Designing a minibinder against an actinomycete urease accessory protein

The binder covered a helix of the target, a urease accessory protein from Actinomycetes, along with the neighboring loops and strands. It was a 94-residue minibinder that met this surface mainly with side chains from its own strands. Every structure and outcome here reflects how a prediction model saw the interface, and none was measured in a laboratory.

Target sequence: MHKLFEIVGHRSDDGVHDRLHDLEHRGLVVRLVLPTAELGRRRFRATGSDGQEYGVALDREAVLRDGSVLRLDADGAVVVEVEEPATLTLRATSREGAMQLGWHAGHLHWRVRMEDDLLVVLLDGPAADHLARIRPWLDRGAVEVVE

Starting binder sequence: GFFYDDDVKLKSIEIKKDEEKKEKTVTIKFEKDGKDEELKITVPLESKIYKMEDDDGVVLLIERPDGNYEMFFFSFKDDDDKPYFAFFFSFKLK

Folding the sequences together gives this model.
């Protein structure tokens, strides 16, 4: 059983992303796929994408997120991936709203997908934080939250 | 379409008008996984094209006369500072 004791970075951190990208092309990234409900746990066991068991024991202040990196070295990495992330579904009602959604989603590296005419944001943290970034356009009705 | 892809590096965006066919063609050239790729979008000549750009990226929005939109985002990365990132989607406004 492999043991993991700390969060060493995030998938989107400068330098971390490029190293993970390189390791991924080499087949050396292990994914720990967790349901959203388990992100609050600091001690647990999980089976990695390599079929091996990992024991996770994090400090009291650690907070797991989609994209948390638990190991990153020259020979491999272990990355948390949320199996069913919470989502925030948005629709632009104006050109201004659409431009602002695209601008913010792009610059903030929001994980998004398109379902019909809806922008679905895969959340890695509280929805309220994401909504705060677009509050002016929500207040004007230029962007709507759907469901 | 491309959703979020860390390997998409924008090379150029070209817009050509064909007044005889009453069309615009937007050609987006990019590199994905070390290979050159191309996306061509033909829209009516009346379509409007909007762009917002800073040092870190660009958003392109194509507004068709029928109310359909296509949006593209590309990040600008030239070394290890930030990963390349791109997305595309289509949508309609009421």
């Amino acid at each position: 059983m492999h043991k993991l004791f700390e969060i060493v970075g995030h998938r989107s951190d400068d330098g971390v992303h490029d190293r993970l990208h390189d390791l991924e092309h080499r087949g050396l990234v292990v994914r720990l796929v967790l349901p959203t409900a388990e992100l609050g746990r600091r001690r647990f066991r999980a089976t990695g994408s390599d079929g091996q068991e990992y024991g996770v024991a994090l400090d009291r202040e650690a907070v797991l997120r989609d994209g948390s990196v638990l190991r990153l070295d020259a020979d491999g990495a272990v990355v948390v991936e949320v199996e069913e992330p919470a989502t925030l579904t948005l629709r632009a009602t104006s050109r201004e709203g659409a431009m602002q959604l695209g601008w913010h989603a792009g610059h903030l590296h929001w994980r998004v997908r398109m379902e019909d005419d809806l922008l679905v944001v895969l959340l890695d943290g509280p929805a309220a934080d994401h909504l705060a970034r677009i509050r002016p356009w929500l207040d004007r009705g230029a962007v709507e939250v759907v469901e | 379409g491309f959703f979020y892809d860390d390997d998409v590096k924008l090379k150029s965006i070209e817009i050509k008008k064909d007044e005889e066919k009453k069309e615009k063609t937007v050609t987006i050239k990019f590199e994905k996984d070390g290979k050159d790729e191309e996306l061509k979008i033909t829209v009516p000549l009346e379509s409007k094209i909007y762009k917002m750009e800073d040092d870190d990226g660009v958003v392109l929005l194509i507004e068709r006369p029928d109310g359909n939109y296509e949006m593209f985002f590309f990040s600008f990365k030239d070394d290890d500072d930030k990963p390349y990132f791109a997305f595309f989607f289509s949508f309609k406004l009421k």

The target's helix presented Arg95, Ala98, Met99, Gly102, Trp103, Gly106 and His107. A loop bearing His109 and Trp110 followed it, then a strand containing Val112 and Met114. Each candidate was made from the best design so far and compared with it.

The first candidate put isoleucine in place of the binder's Tyr50, which lay against the target's Arg95 and Met99. The calculation disfavored it, and no reliable pose emerged. A shorter, branched side chain may have been unable to cover those long residues as the ring had.

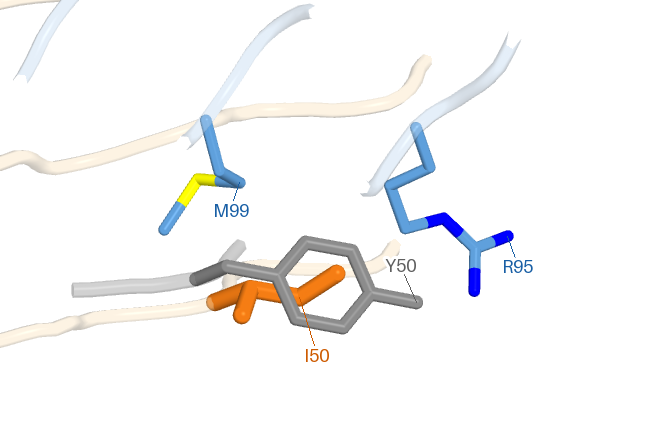
Isoleucine in place of Tyr50 near Arg95 and Met99, with the old side chain gray, the new one orange and the target's residues blue. Each close-up shows one of several predicted models, with close polar atoms joined by dashes; the text follows the consensus of the predictions, so the two can differ.

Next came glutamine in place of Glu53, a binder residue that only grazed the target's Trp103. The calculation was indifferent, and the edit was not kept. Glutamine made the same marginal contact, suggesting that the charge here mattered little.

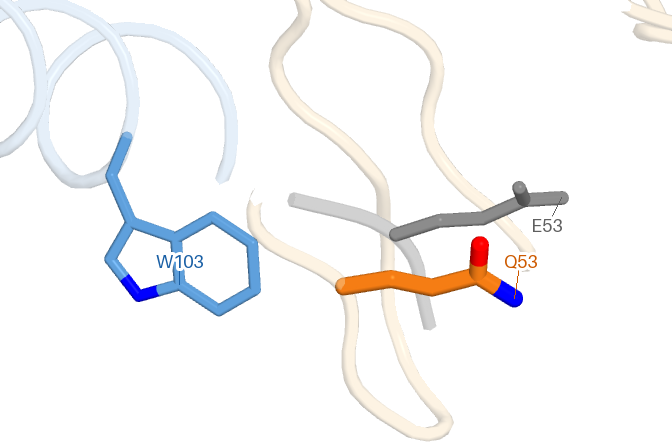
Glutamine in place of Glu53, beside the target's Trp103.

The third candidate combined threonine in place of Pro83 with methionine in place of Phe87. The proline had touched the target's His17 and His109, while the phenylalanine rested on Gly102, Ala105 and Gly106. This pair was disfavored and gave no dependable pose. Losing either a rigid loop residue or a flat ring over the helix could have been responsible.

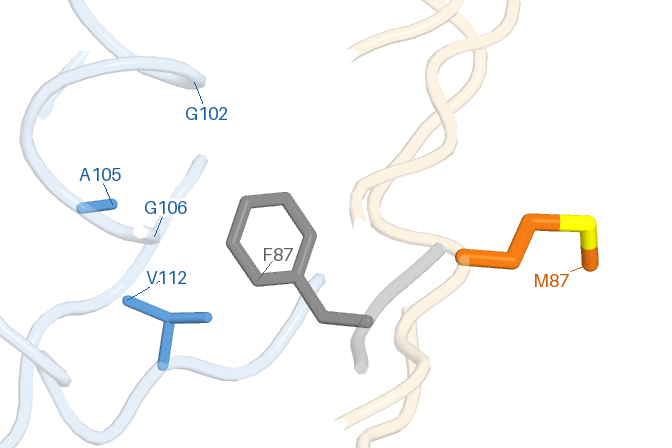
Methionine in place of Phe87, laid onto the earlier pose, with the target's Gly102, Ala105, Gly106 and Val112.

Methionine in place of Leu61 changed a binder residue that sat against the target's Arg95 and Met99. It was neither favored nor disfavored, so the starting design stayed. Methionine kept both partners, as a similarly hydrophobic side chain might. Contacts gained elsewhere, including a hydrogen bond from the binder's Tyr50 to Arg95, brought no evident advantage.

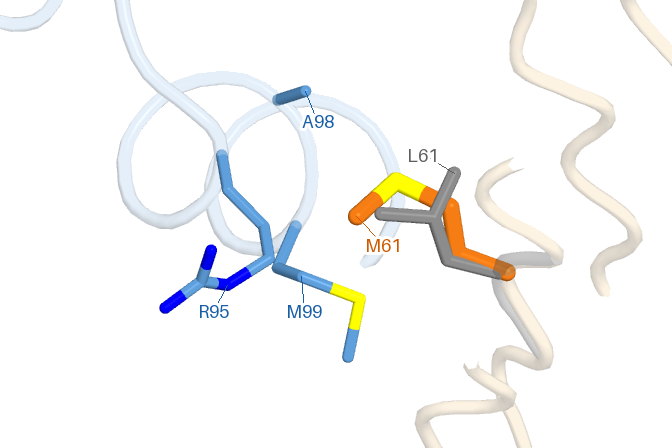
Methionine in place of Leu61, with the old binder laid onto the new pose near the target's Arg95, Ala98 and Met99.

The fifth candidate had lysine in place of Phe73, whose ring covered the target's Gly106 and His107. The calculation strongly disfavored it and could not place the binder with confidence. Glycine leaves the helix backbone exposed, and a flexible, charged chain was probably a poor cover for that flat patch.

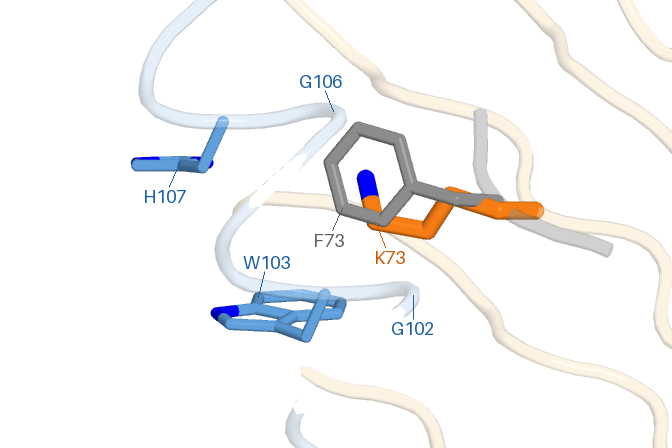
Lysine in place of Phe73, with the target's Gly102, Trp103, Gly106 and His107.

Aspartate in place of Glu63 shortened a binder side chain that just reached the target's Arg95. This edit was heavily disfavored, leaving no trustworthy pose. So light a contact did not explain the size of the loss, although the shorter acid may have held its charge too far from the arginine.

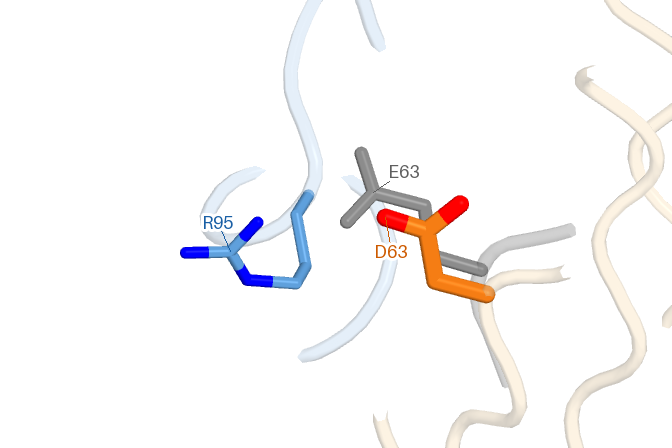
Aspartate in place of Glu63, near the target's Arg95.

The seventh candidate placed histidine at the binder's Gly57, which had skimmed the target's Trp103 and His107. The result was about even, and the edit was dropped. Histidine packed against both residues and formed a hydrogen bond with His107, so added contacts alone did not ensure a gain.

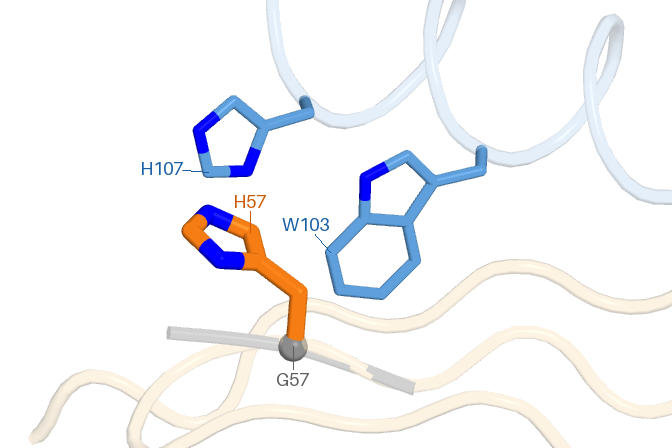
Histidine in place of Gly57, beside the target's Trp103 and His107.

The eighth candidate paired methionine in place of Leu61, the neighbor of the target's Arg95 and Met99, with tyrosine in place of Phe85, which lay on Gly106 and His109. Strongly favored by the calculation, it became the best design so far, and both edits were carried forward. Met61 retained the leucine's partners. Tyr85 kept those of the phenylalanine, added packing against the target's Trp110 and formed a hydrogen bond to that residue's backbone. Since methionine alone had made little difference, the tyrosine probably supplied the gain, with its hydroxyl anchoring the ring to the loop.

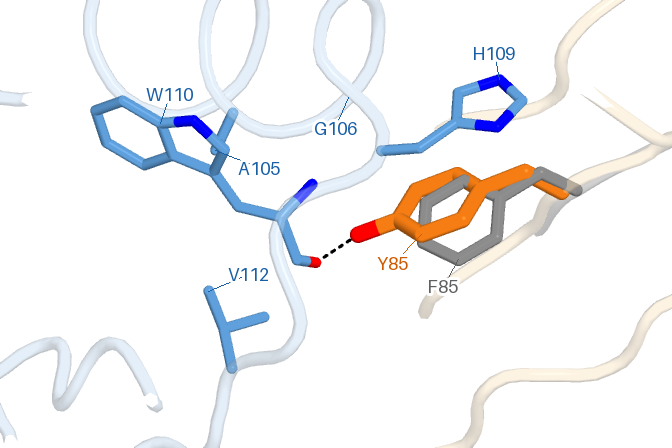
Tyrosine in place of Phe85, with the old binder laid onto the new pose and the target's Ala105, Gly106, His109, Trp110 and Val112.

Leucine in place of Val59 then lengthened a binder residue that touched the target's Trp103. The calculation favored this edit, and it joined the best design so far. Leucine reached Gly102 as well as Trp103, plausibly filling the space left by the glycine. Elsewhere, the binder's Phe73 gained contact with Trp103, Phe91 met the target's Asp117, and the backbone of Lys92 formed a hydrogen bond with that aspartate.

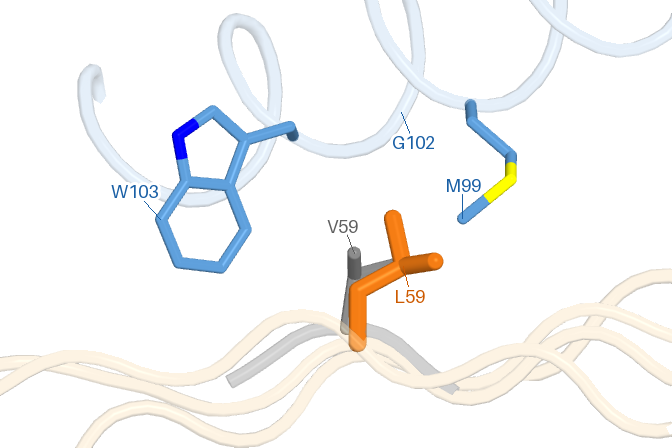
Leucine in place of Val59, with the target's Met99, Gly102 and Trp103.

The tenth candidate carried glutamine in place of Phe91 and arginine in place of Lys92. The phenylalanine had contacted the target's Ala98, Met114 and Asp117, while the lysine made its backbone bond to Asp117. Together the edits were sharply disfavored. Gln91 bonded to the backbone of Asp117 but lost Ala98, Arg92 only brushed Asp117, and the binder's Phe89 lost the target's Val112 and Arg113. Weaker hydrophobic packing was a plausible cause, though neither edit was tested alone.

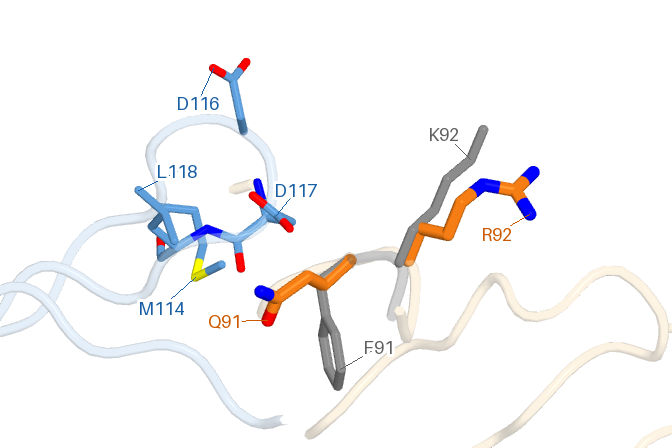
Glutamine in place of Phe91 and arginine in place of Lys92, with the old binder laid onto the new pose and the target's Met114, Asp116, Asp117 and Leu118.

Isoleucine in place of Met52 altered a binder residue lying across the target's Met99 and Trp103. It was disfavored by the calculation. The same partners remained, so the contacts offered no explanation; perhaps the branched chain fitted between them less well than flexible methionine.

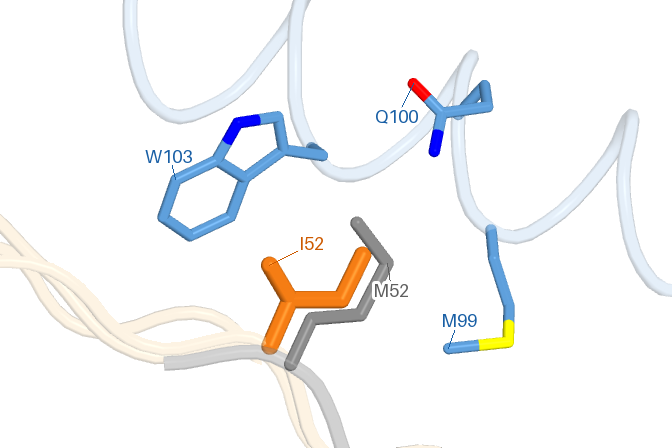
Isoleucine in place of Met52, with the target's Met99, Gln100 and Trp103.

The twelfth candidate brought glutamate in place of Leu59, which packed against the target's Gly102 and Trp103, and alanine in place of Ser90, which lightly touched Met114 and Asp117. The calculation weighed heavily against it and found no convincing pose. A charge on a hydrophobic patch seemed the likelier problem, but the alanine could not be excluded.

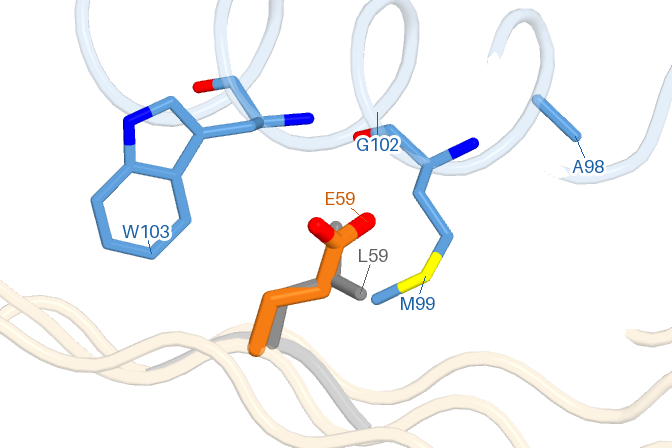
Glutamate in place of Leu59, with the target's Ala98, Met99, Gly102 and Trp103.

Methionine in place of Pro83 was then tried with phenylalanine in place of Tyr85. The proline by now only grazed the target's His109, whereas the tyrosine touched Gly106, His109 and Trp110 and bonded to the Trp110 backbone. The combination was strongly disfavored. Met83 remained marginal, Phe85 lost both the bond and the packing with Trp110, and the binder's Phe91 and Lys92 lost their contacts with Asp117. This supported a role for the hydroxyl, although removing the proline may also have contributed.

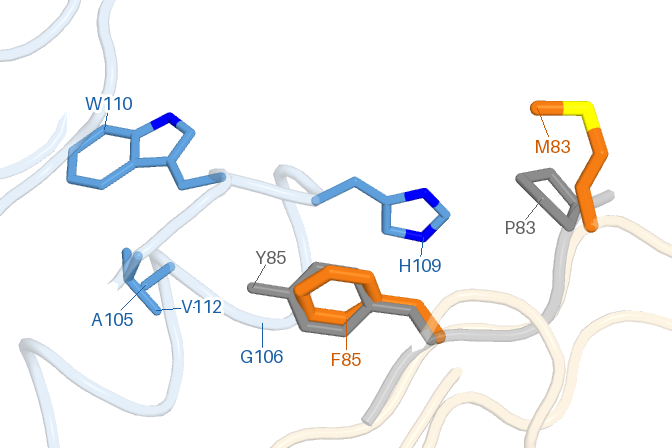
Phenylalanine in place of Tyr85 and methionine in place of Pro83, with the target's Ala105, Gly106, His109, Trp110 and Val112.

The fourteenth candidate had tyrosine in place of Leu59, over the target's Gly102 and Trp103, and aspartate in place of Glu63, which now formed a salt bridge with Arg95. It too was heavily disfavored, with no reliable pose. Aspartate alone had already caused a large loss in the starting design, so the result revealed little about tyrosine.

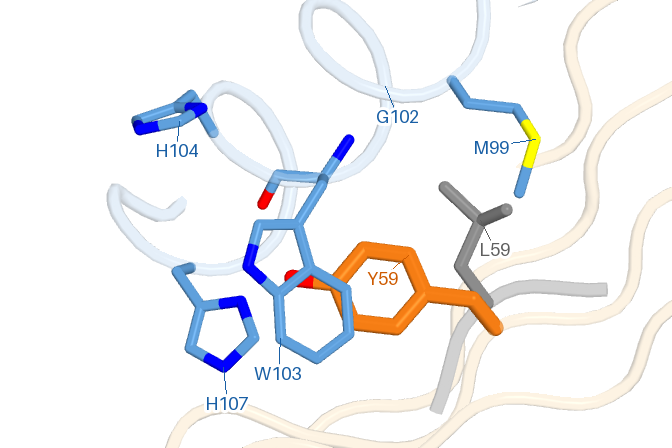
Tyrosine in place of Leu59, laid onto the earlier pose, with the target's Met99, Gly102, Trp103, His104 and His107.

Asparagine in place of Phe87 replaced a binder ring resting on the target's Gly102. The calculation strongly disfavored the edit. The pose shifted, and asparagine made only glancing contact with Gly106 and Val112. The binder's Tyr85 no longer packed against Trp110, and its Phe3 lost the target's Arg111 and Val112. The large ring had probably helped seat the binder on the helix.

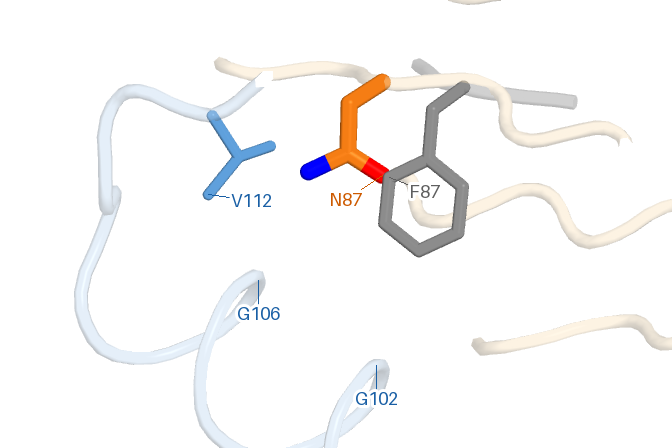
Asparagine in place of Phe87, with the target's Gly102, Gly106 and Val112.

The best design overall was the ninth candidate, carrying Leu59, Met61 and Tyr85. It was strongly favored over the start, and its interface was predicted with confidence.

Final binder sequence: GFFYDDDVKLKSIEIKKDEEKKEKTVTIKFEKDGKDEELKITVPLESKIYKMEDDDGVLLMIERPDGNYEMFFFSFKDDDDKPYYAFFFSFKLK

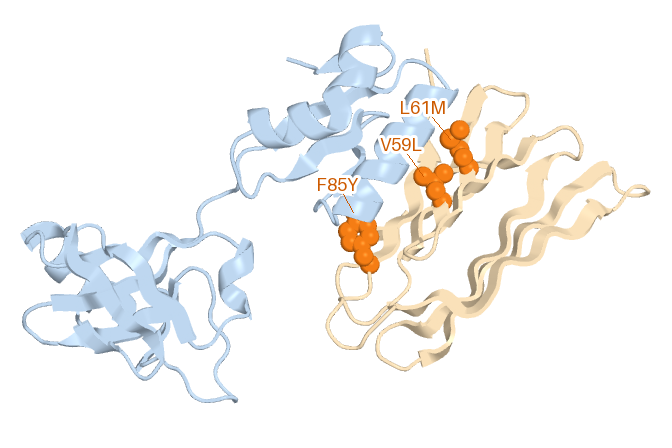
The final complex, with the target pale blue, the binder pale orange and the side chains that differ from the start as orange spheres.

For this target, the predictions favored broad hydrophobic cover over the helix: binder phenylalanines at 73 and 87 on the glycine-bearing face, leucine at 59 over Gly102 and Trp103, and methionine at 52 across Met99 and Trp103. Around the target's Arg95 they favored tyrosine at 50 and glutamate at 63, with either leucine or methionine at 61. Tyrosine at 85, bonded to the Trp110 backbone, appeared to give the largest gain. The binder's Phe89 and Phe91 covered the area around Met114, though neither was tested alone. The predictions argued against lysine at 73, asparagine at 87, isoleucine at 50 or 52 and aspartate at 63. Less certainly, because they came in paired edits, they also argued against a charge at 59, a polar residue at 91 and replacing Pro83.